Client: A tryptophan on the target is surrounded by residues from both chains of my antibody Fv, and I want to understand that site. The target is a winged helix-turn-helix domain-containing protein from Actinomycetota.

Target sequence: MFTSALTPTEYAICEYLARHPGQVMSRAQIREAVLGWESDADDAAISMQVSRARRKLSEAGADPIATVWGMGYKWQL

Starting Fv: VH: DVQLQQSGAELVRPGASVKLSCKASGYTFTDYNMHWVKQTPVHGLEWIGAISPKEGTTAYSQKFKGKATKTADKSSSTAYMELRSLTSEDSAVYYCTIGGTLHDSFAYWGQGTLVTVSS VL: DIVMTQSPKSMSMSVGERVTLSCKASENVEDEFSWYQQKPEQSPKLLIYGASRRYTGVPDRFTGSGSATDFTLTLSSVQAEDLADYYCGQQFNNQVTFGAGTKLELK

Predicted starting complex, target first:
């Protein structure tokens, strides 16, 4: 588990995706689950958080998050 | 062992349509997104869009919405791109390429298909 | 759209020289950034992904660096087989754009 380098938001995104392995989660679904209903963070903000999490996981030798172009992200099985 | 084999060169008339193919082998076709890229001397490399074969979802560059339609056939591991209402500006080399790993970078490319639109 | 600006447009070098190529993004693309090499009549080949990670088989003389908006590709000692066009590309937030390329020529 690569939580020591992840920020709380990055960790929450990874946890959300990992709880639904193989399921594609949209940027809007991620925003709602991690930042809440009232958040007005845009899709670019979610993409930034995912990118940072993927980089940190990659530094630890893991690449569990996949982009599904046009739809969102999934946790690879 | 990963290979993307594209269909042969096309010589077509203005106003026609063309359907390009990209046959994938050496990996599980549904595990990765297929992307299409246009190359011309004037504009260089231009991303057209992507398809996720498993989910059937597509993304398009705004410039190519209405020009290009992407489909995939999982049973033959083949991606297709149809270009419609061709003009001389559509003359280019078109590549298919795989994304979805390595920070969505394009590690494997087809050999390219030359499309020439002539009057 | 995110504009990728490459410099220089072209460069003439001798074998063994150190070369630095630049690519600047108009917006923050994090490290969702790649360098590609293309030789005449060939498809592009991935050199660097994640801004700084060498793809399999890429020689150690190629080094990618930078993040966010400013990226560089450095060749520590140019070889004859490195003569090619070099493109940067970004793939951040459901969009892909490329730079216009840098042509590396031998003197």
């Amino acid at each position: 588990m690569f939580t020591s380098a992840l920020t709380p938001t990055e960790y929450a995104i990874c946890e959300y995706l990992a709880r639904h392995p193989g399921q594609v989660m949209s940027r809007a679904q991620i925003r709602e689950a991690v930042l809440g209903w009232e958040s007005d963070a845009d899709d670019a903000a979610i993409s930034m958080q995912v990118s940072r999490a993927r980089r940190k996981l990659s530094e630890a030798g893991a690449d569990p998050i996949a982009t599904v172009w046009g739809m969102g992200y999934k946790w690879q099985l | 062992d990963v290979q993307l084999q594209q269909s042969g060169a096309e010589l077509v008339r203005p106003g026609a349509s063309v359907k390009l193919s990209c046959k994938a082998s050496g990996y599980t076709f549904t595990d990765y997104n297929m992307h299409w890229v246009k190359q011309t001397p004037v504009h260089g490399l231009e991303w057209i869009g992507a398809i996720s074969p498993k989910e059937g979802t597509t993304a398009y560059s705004q410039k190519f919405k209405g020009k290009a339609t992407k489909t995939a056939d999982k049973s033959s591991s083949t991606a297709y791109m149809e270009l419609r209402s061709l003009t001389s500006e559509d003359s280019a080399v078109y590549y298919c390429t795989i994304g979805g790993t390595l920070h969505d970078s394009f590690a494997y490319w087809g050999q390219g298909t030359l499309v020439t639109v002539s009057s | 759209d995110i504009v990728m600006t490459q410099s220089p447009k072209s460069m003439s070098m001798s074998v063994g020289e150190r070369v630095t190529l630049s690519c600047k993004a108009s917006e923050n693309v994090e490290d969702e950034f790649s360098w590609y090499q293309q030789k005449p009549e060939q498809s592009p080949k991935l050199l660097i992904y994640g801004a700084s990670r060498r793809y399999t088989g890429v020689p150690d003389r190629f080094t990618g660096s930078g993040s966010a908006t400013d990226f560089t590709l450095t060749l520590s000692s140019v070889q004859a087989e490195d003569l090619a066009d070099y493109y940067c590309g970004q793939q951040f937030n459901n969009q892909v754009t490329f730079g216009a390329g840098t042509k590396l020529e031998l003197k």

Consultant: That is W69, in a target loop. HC N33, H35, W47, A50, A59 and D104 pack against it, as do LC Q91, N94 and V96. HC and LC mark the heavy and light chains, each numbered sequentially, and unlabelled residues are the target's. Every structure and binding outcome here is a computer prediction, not a measurement. The best design so far is the parent of each mutant.

Client: What does HC K54E do in CDR-H2?

Consultant: Predicted binding is unchanged, so the parent stays. The lysine sits near the like-charged K74. Glutamate removes that possible repulsion but hardly reaches K74.

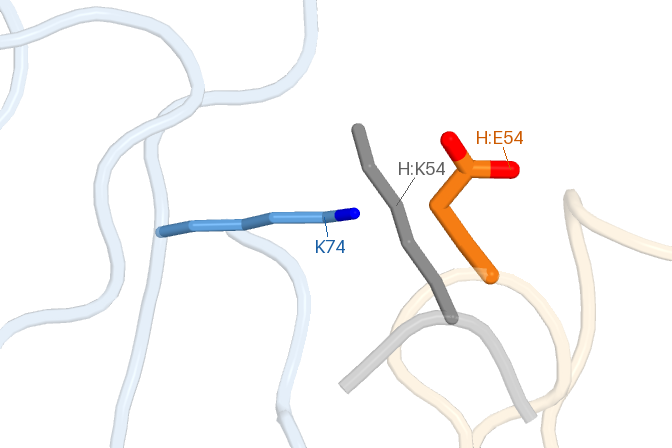
HC K54E near K74, with the old side chain gray, the new one orange and target residues blue. Here and below, any dashes link polar atoms that lie close in one sampled model; some don't hold up in repeat predictions, and the text doesn't count them.

Client: And its neighbor, HC E55I?

Consultant: This mutant ranks lower. The glutamate lies against V24, V68 and M71 and forms a salt bridge with K74. Isoleucine keeps only M71, suggesting that this partly hydrophobic patch needs reach and a charged tip.

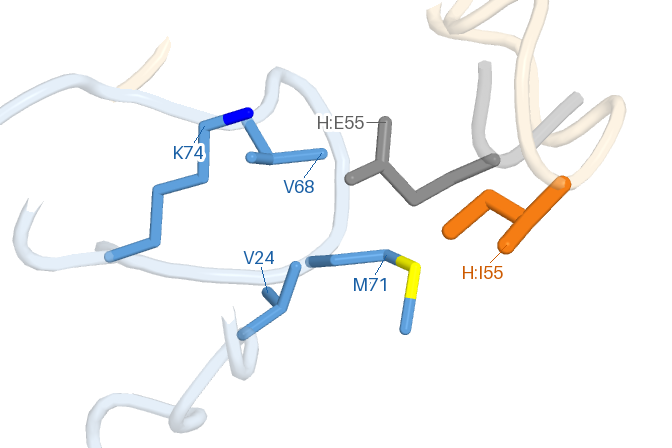
HC E55I with V24, V68, M71 and K74.

Client: What about LC E32D in CDR-L1?

Consultant: It is predicted to be harmless, but no improvement, and is not kept. The shorter acid stops packing on S51 yet still hydrogen-bonds to it, which may be enough.

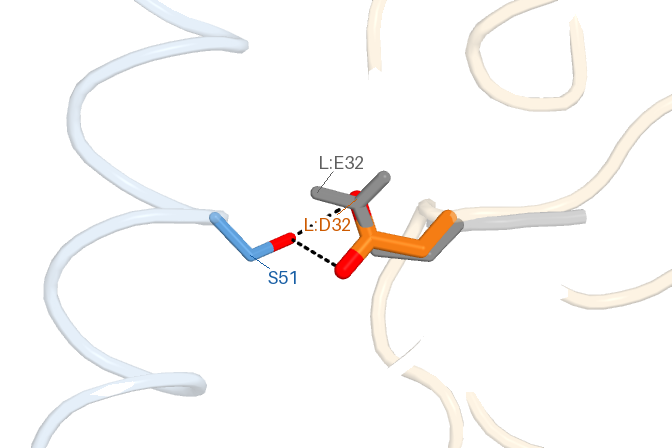
LC E32D beside S51.

Client: Suppose HC T57S in CDR-H2 comes with HC H103R in CDR-H3.

Consultant: Predicted affinity increases, and this becomes the parent. Serine preserves threonine's hydrogen bond to the W69 backbone and its packing on M71. Arginine rests on R55 as histidine does, while bringing a like charge near R54. These contacts don't explain the gain, and neither replacement can take the credit alone.

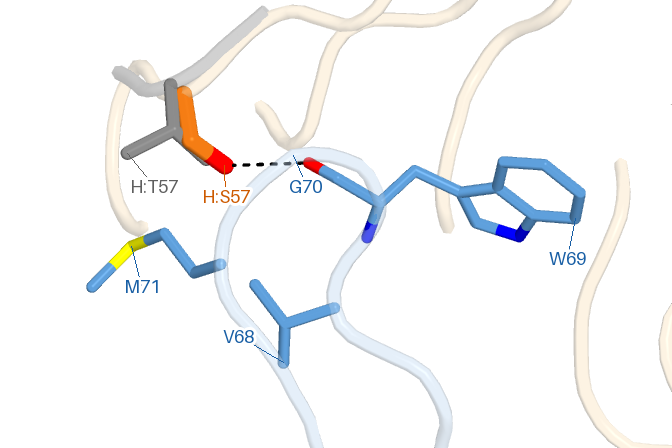
HC T57S with V68, W69, G70 and M71.

Client: How does HC R103E fare together with LC E30D?

Consultant: The calculation disfavors the pair. HC E103 only grazes R55, despite its opposite charge. In CDR-L1, LC D30 retains the R52 salt bridge and M48 contact but no longer packs on S51 or R52. Lost packing at either position could be responsible.

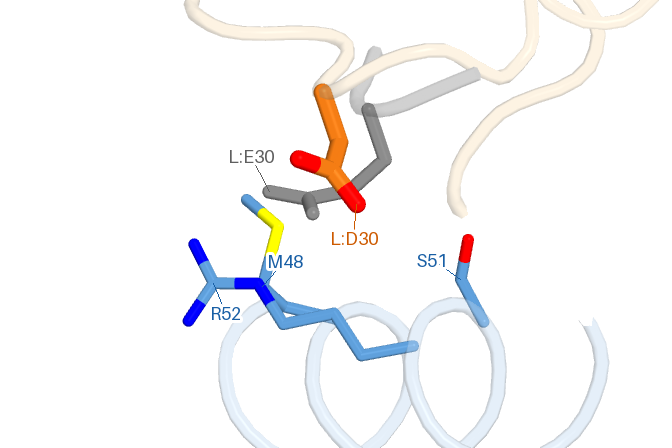
LC E30D with M48, S51 and R52.

Client: What happens with LC N94D in CDR-L3?

Consultant: Predicted binding is improved, and the replacement is carried forward. Aspartate keeps asparagine's hydrogen bond to the G70 backbone, packs on W69 and adds a salt bridge with R27. Gaining a charge partner with almost no change in shape probably accounts for it.

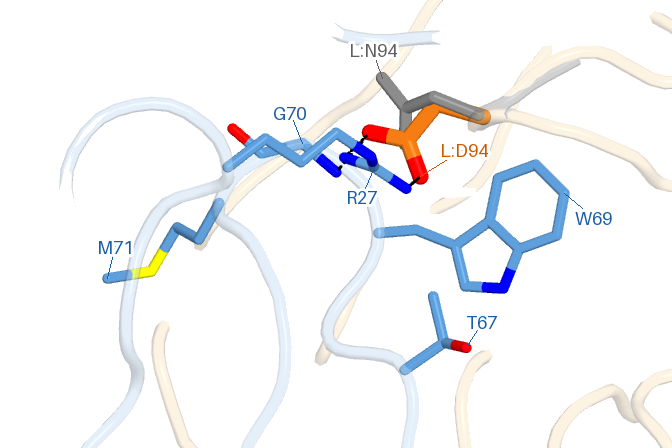
LC N94D with R27, W69 and G70.

Client: And lengthening that acid, with LC D94E?

Consultant: It ranks about level, so aspartate stays. Glutamate holds the same R27, W69 and G70 interactions and adds packing on R27 and T67. Charge seems to matter more here than length.

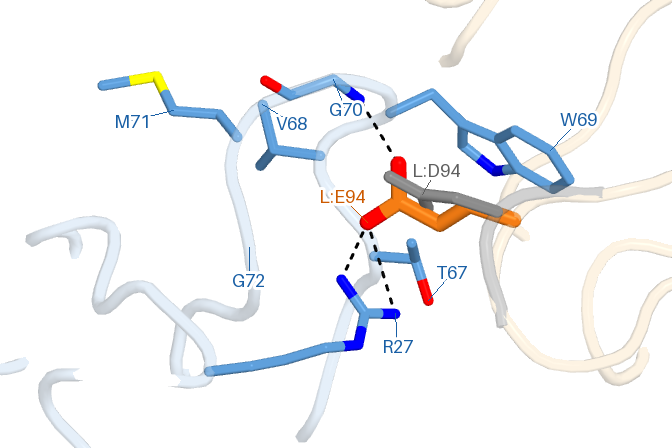
LC D94E with R27, T67, W69 and G70.

Client: What does HC K54E do on the current parent?

Consultant: Here it ranks higher and is kept. Again a like charge leaves the vicinity of K74 without a salt bridge forming. Elsewhere, HC R103 gains packing on R54, while HC D104 loses its bonds to R54 and T67. Relieved repulsion may contribute, but the contacts don't clearly explain why the outcome depends on the parent.

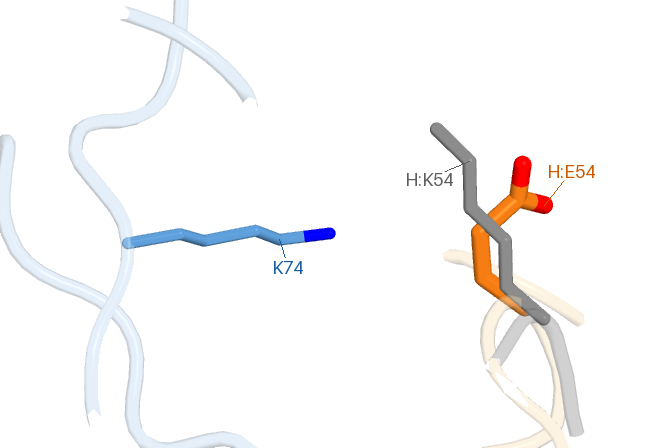
HC K54E near K74.

Client: How about LC F92P in CDR-L3?

Consultant: Predicted affinity decreases sharply. The phenylalanine ring covers A44, S47 and M48 on a target helix, whereas proline makes no stable contact. Losing that cover is a likely cause, and proline may also distort the loop.

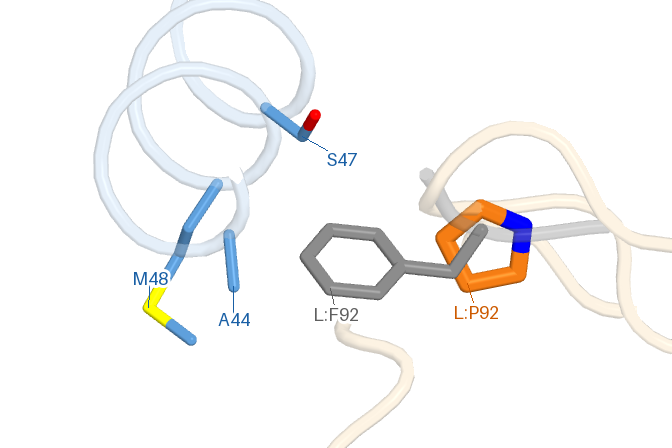
LC F92P with A44, S47 and M48.

Client: What of HC D104F in CDR-H3 plus LC Q95I in CDR-L3?

Consultant: That mutant ranks far lower. HC D104 hydrogen-bonds to W69 and packs against it, but phenylalanine finds no lasting contact. LC position 95 only brushes W69 with either residue. The aspartate's loss is therefore the likelier cause, though it isn't isolated.

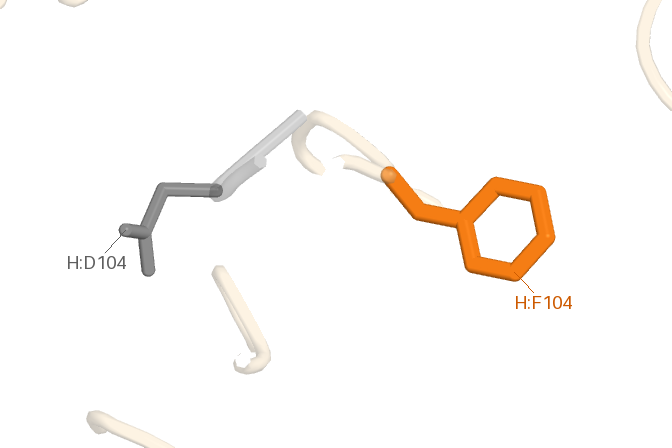
HC D104F, with the old binder laid onto the new pose and no target residue close enough to draw.

Client: And HC N33Y in CDR-H1 with HC R103L?

Consultant: Together they are predicted to be very harmful. Tyrosine keeps W69 packing and reaches V68, but trades asparagine's hydrogen bond to the T67 backbone for one to the W69 backbone. Leucine keeps R54 and loses R55. HC S52 also loses its W69 bond, and HC E55 leaves V24 and V68. The larger ring may crowd CDR-H2, but either replacement could contribute.

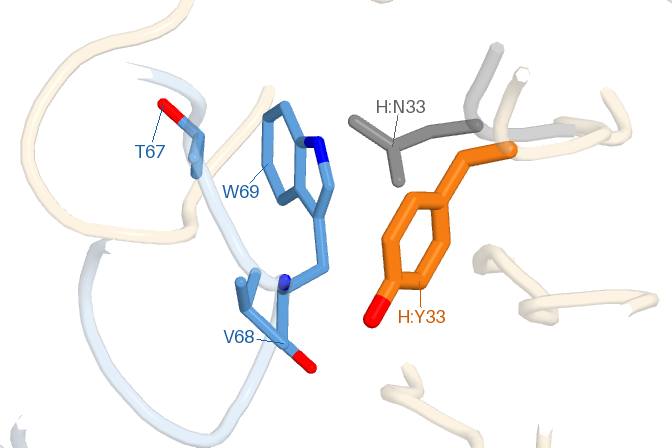
HC N33Y with T67, V68 and W69.

Client: Take HC T101S in CDR-H3 with LC F92L.

Consultant: Predicted binding is reduced. Threonine and serine both make only marginal contact with D63. Leucine retains S47 and M48 but misses A44. That fits a preference for the broader phenylalanine, although the serine may share the cost.

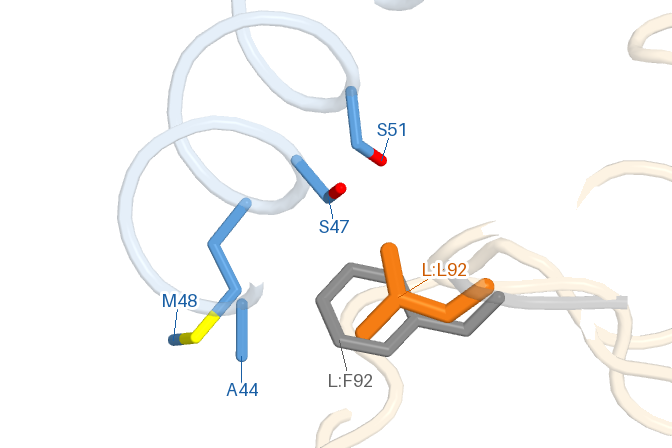
LC F92L with A44, S47, M48 and S51.

Client: What does LC D94I give?

Consultant: It is strongly disfavored by the calculation. The complex has no reliable predicted arrangement, so I can't describe new contacts. Isoleucine's side chain can neither pair with R27 nor hydrogen-bond to G70, which suggests this position needs polarity.

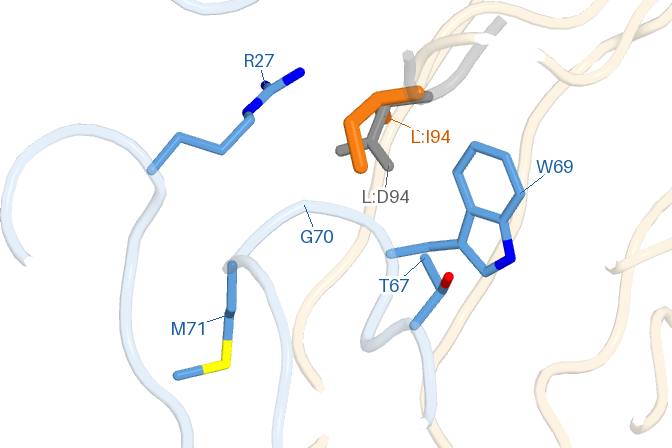
LC D94I with R27, W69 and G70.

Client: And HC S52Y in CDR-H2?

Consultant: Predicted affinity decreases. Serine touches V68 and hydrogen-bonds to the W69 backbone. Tyrosine keeps V68 but bonds to K74 instead, and HC E55 loses its packing on V24 and V68. A small residue probably lets this loop sit more snugly.

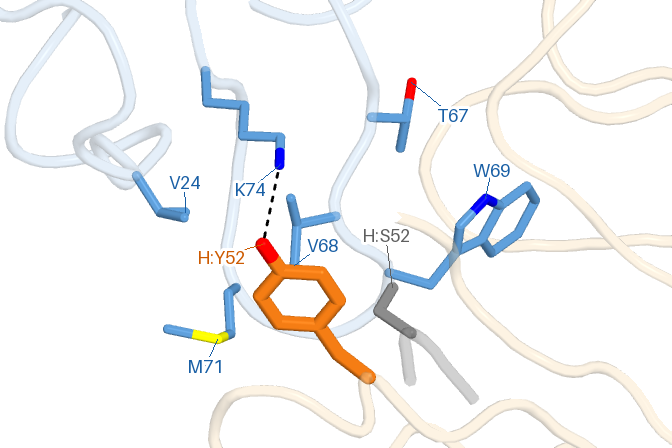
HC S52Y with V24, V68, W69 and K74.

Client: What if HC H35S in CDR-H1 accompanies HC E55L?

Consultant: The combination ranks lower. Serine gives up histidine's packing on W69. Leucine, like isoleucine earlier, keeps only M71. HC E54 takes over the K74 salt bridge, apparently without making up for the losses, which can't be apportioned between the replacements.

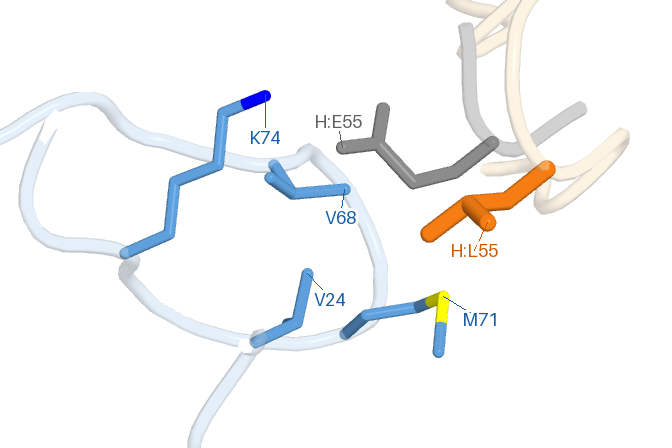
HC E55L with V24, V68, M71 and K74.

Client: How does LC N93W do in CDR-L3?

Consultant: It is predicted to be harmful. Asparagine hydrogen-bonds to R27 and S47 and packs on A44 and S47. Tryptophan lies against R27, T67, G72 and Y73 instead, while LC D94 loses its R27 salt bridge and G70 bond. The bulk seems to disrupt a polar network that the new packing cannot replace.

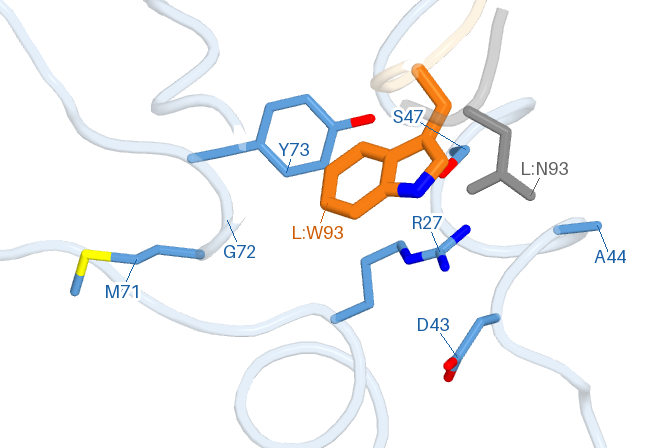
LC N93W with R27, A44, S47, G72 and Y73.

Client: Which design is best overall?

Consultant: The one carrying HC K54E, T57S and H103R with LC N94D. It ranks far higher than the start, and its interface is predicted with confidence.

Final Fv: VH: DVQLQQSGAELVRPGASVKLSCKASGYTFTDYNMHWVKQTPVHGLEWIGAISPEEGSTAYSQKFKGKATKTADKSSSTAYMELRSLTSEDSAVYYCTIGGTLRDSFAYWGQGTLVTVSS VL: DIVMTQSPKSMSMSVGERVTLSCKASENVEDEFSWYQQKPEQSPKLLIYGASRRYTGVPDRFTGSGSATDFTLTLSSVQAEDLADYYCGQQFNDQVTFGAGTKLELK

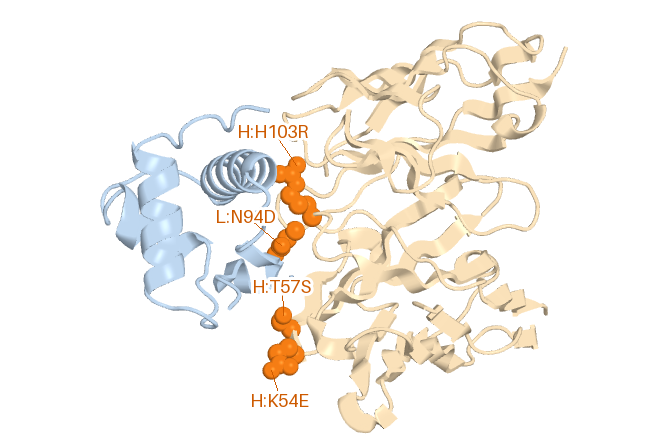
The whole final complex, with the target pale blue, the binder pale orange and the side chains that differ from the start as orange spheres.

Client: So what does this target want from a binder?

Consultant: The predictions favor enclosing W69 with HC N33, H35, W47, A50, A59 and D104 and LC V96, while small hydroxyl residues at HC 52 and 57 bond to its backbone. They favor acids facing the basic residues around it: aspartate or glutamate at LC 94 for R27, and glutamate at HC 55 for K74, with LC E30 paired to R52. Along the helix, they prefer phenylalanine at LC 92 and a compact, polar asparagine at LC 93, while either acid serves at LC 32.

Glutamate at HC 54 is favored only in the later parent, and arginine at HC 103 is supported only by paired changes, so those preferences are less certain. The predictions argue against proline at LC 92, aliphatic residues in place of the acids at HC 55 and LC 94, and large rings at HC 52 and LC 93, and possibly at HC 33 and 104.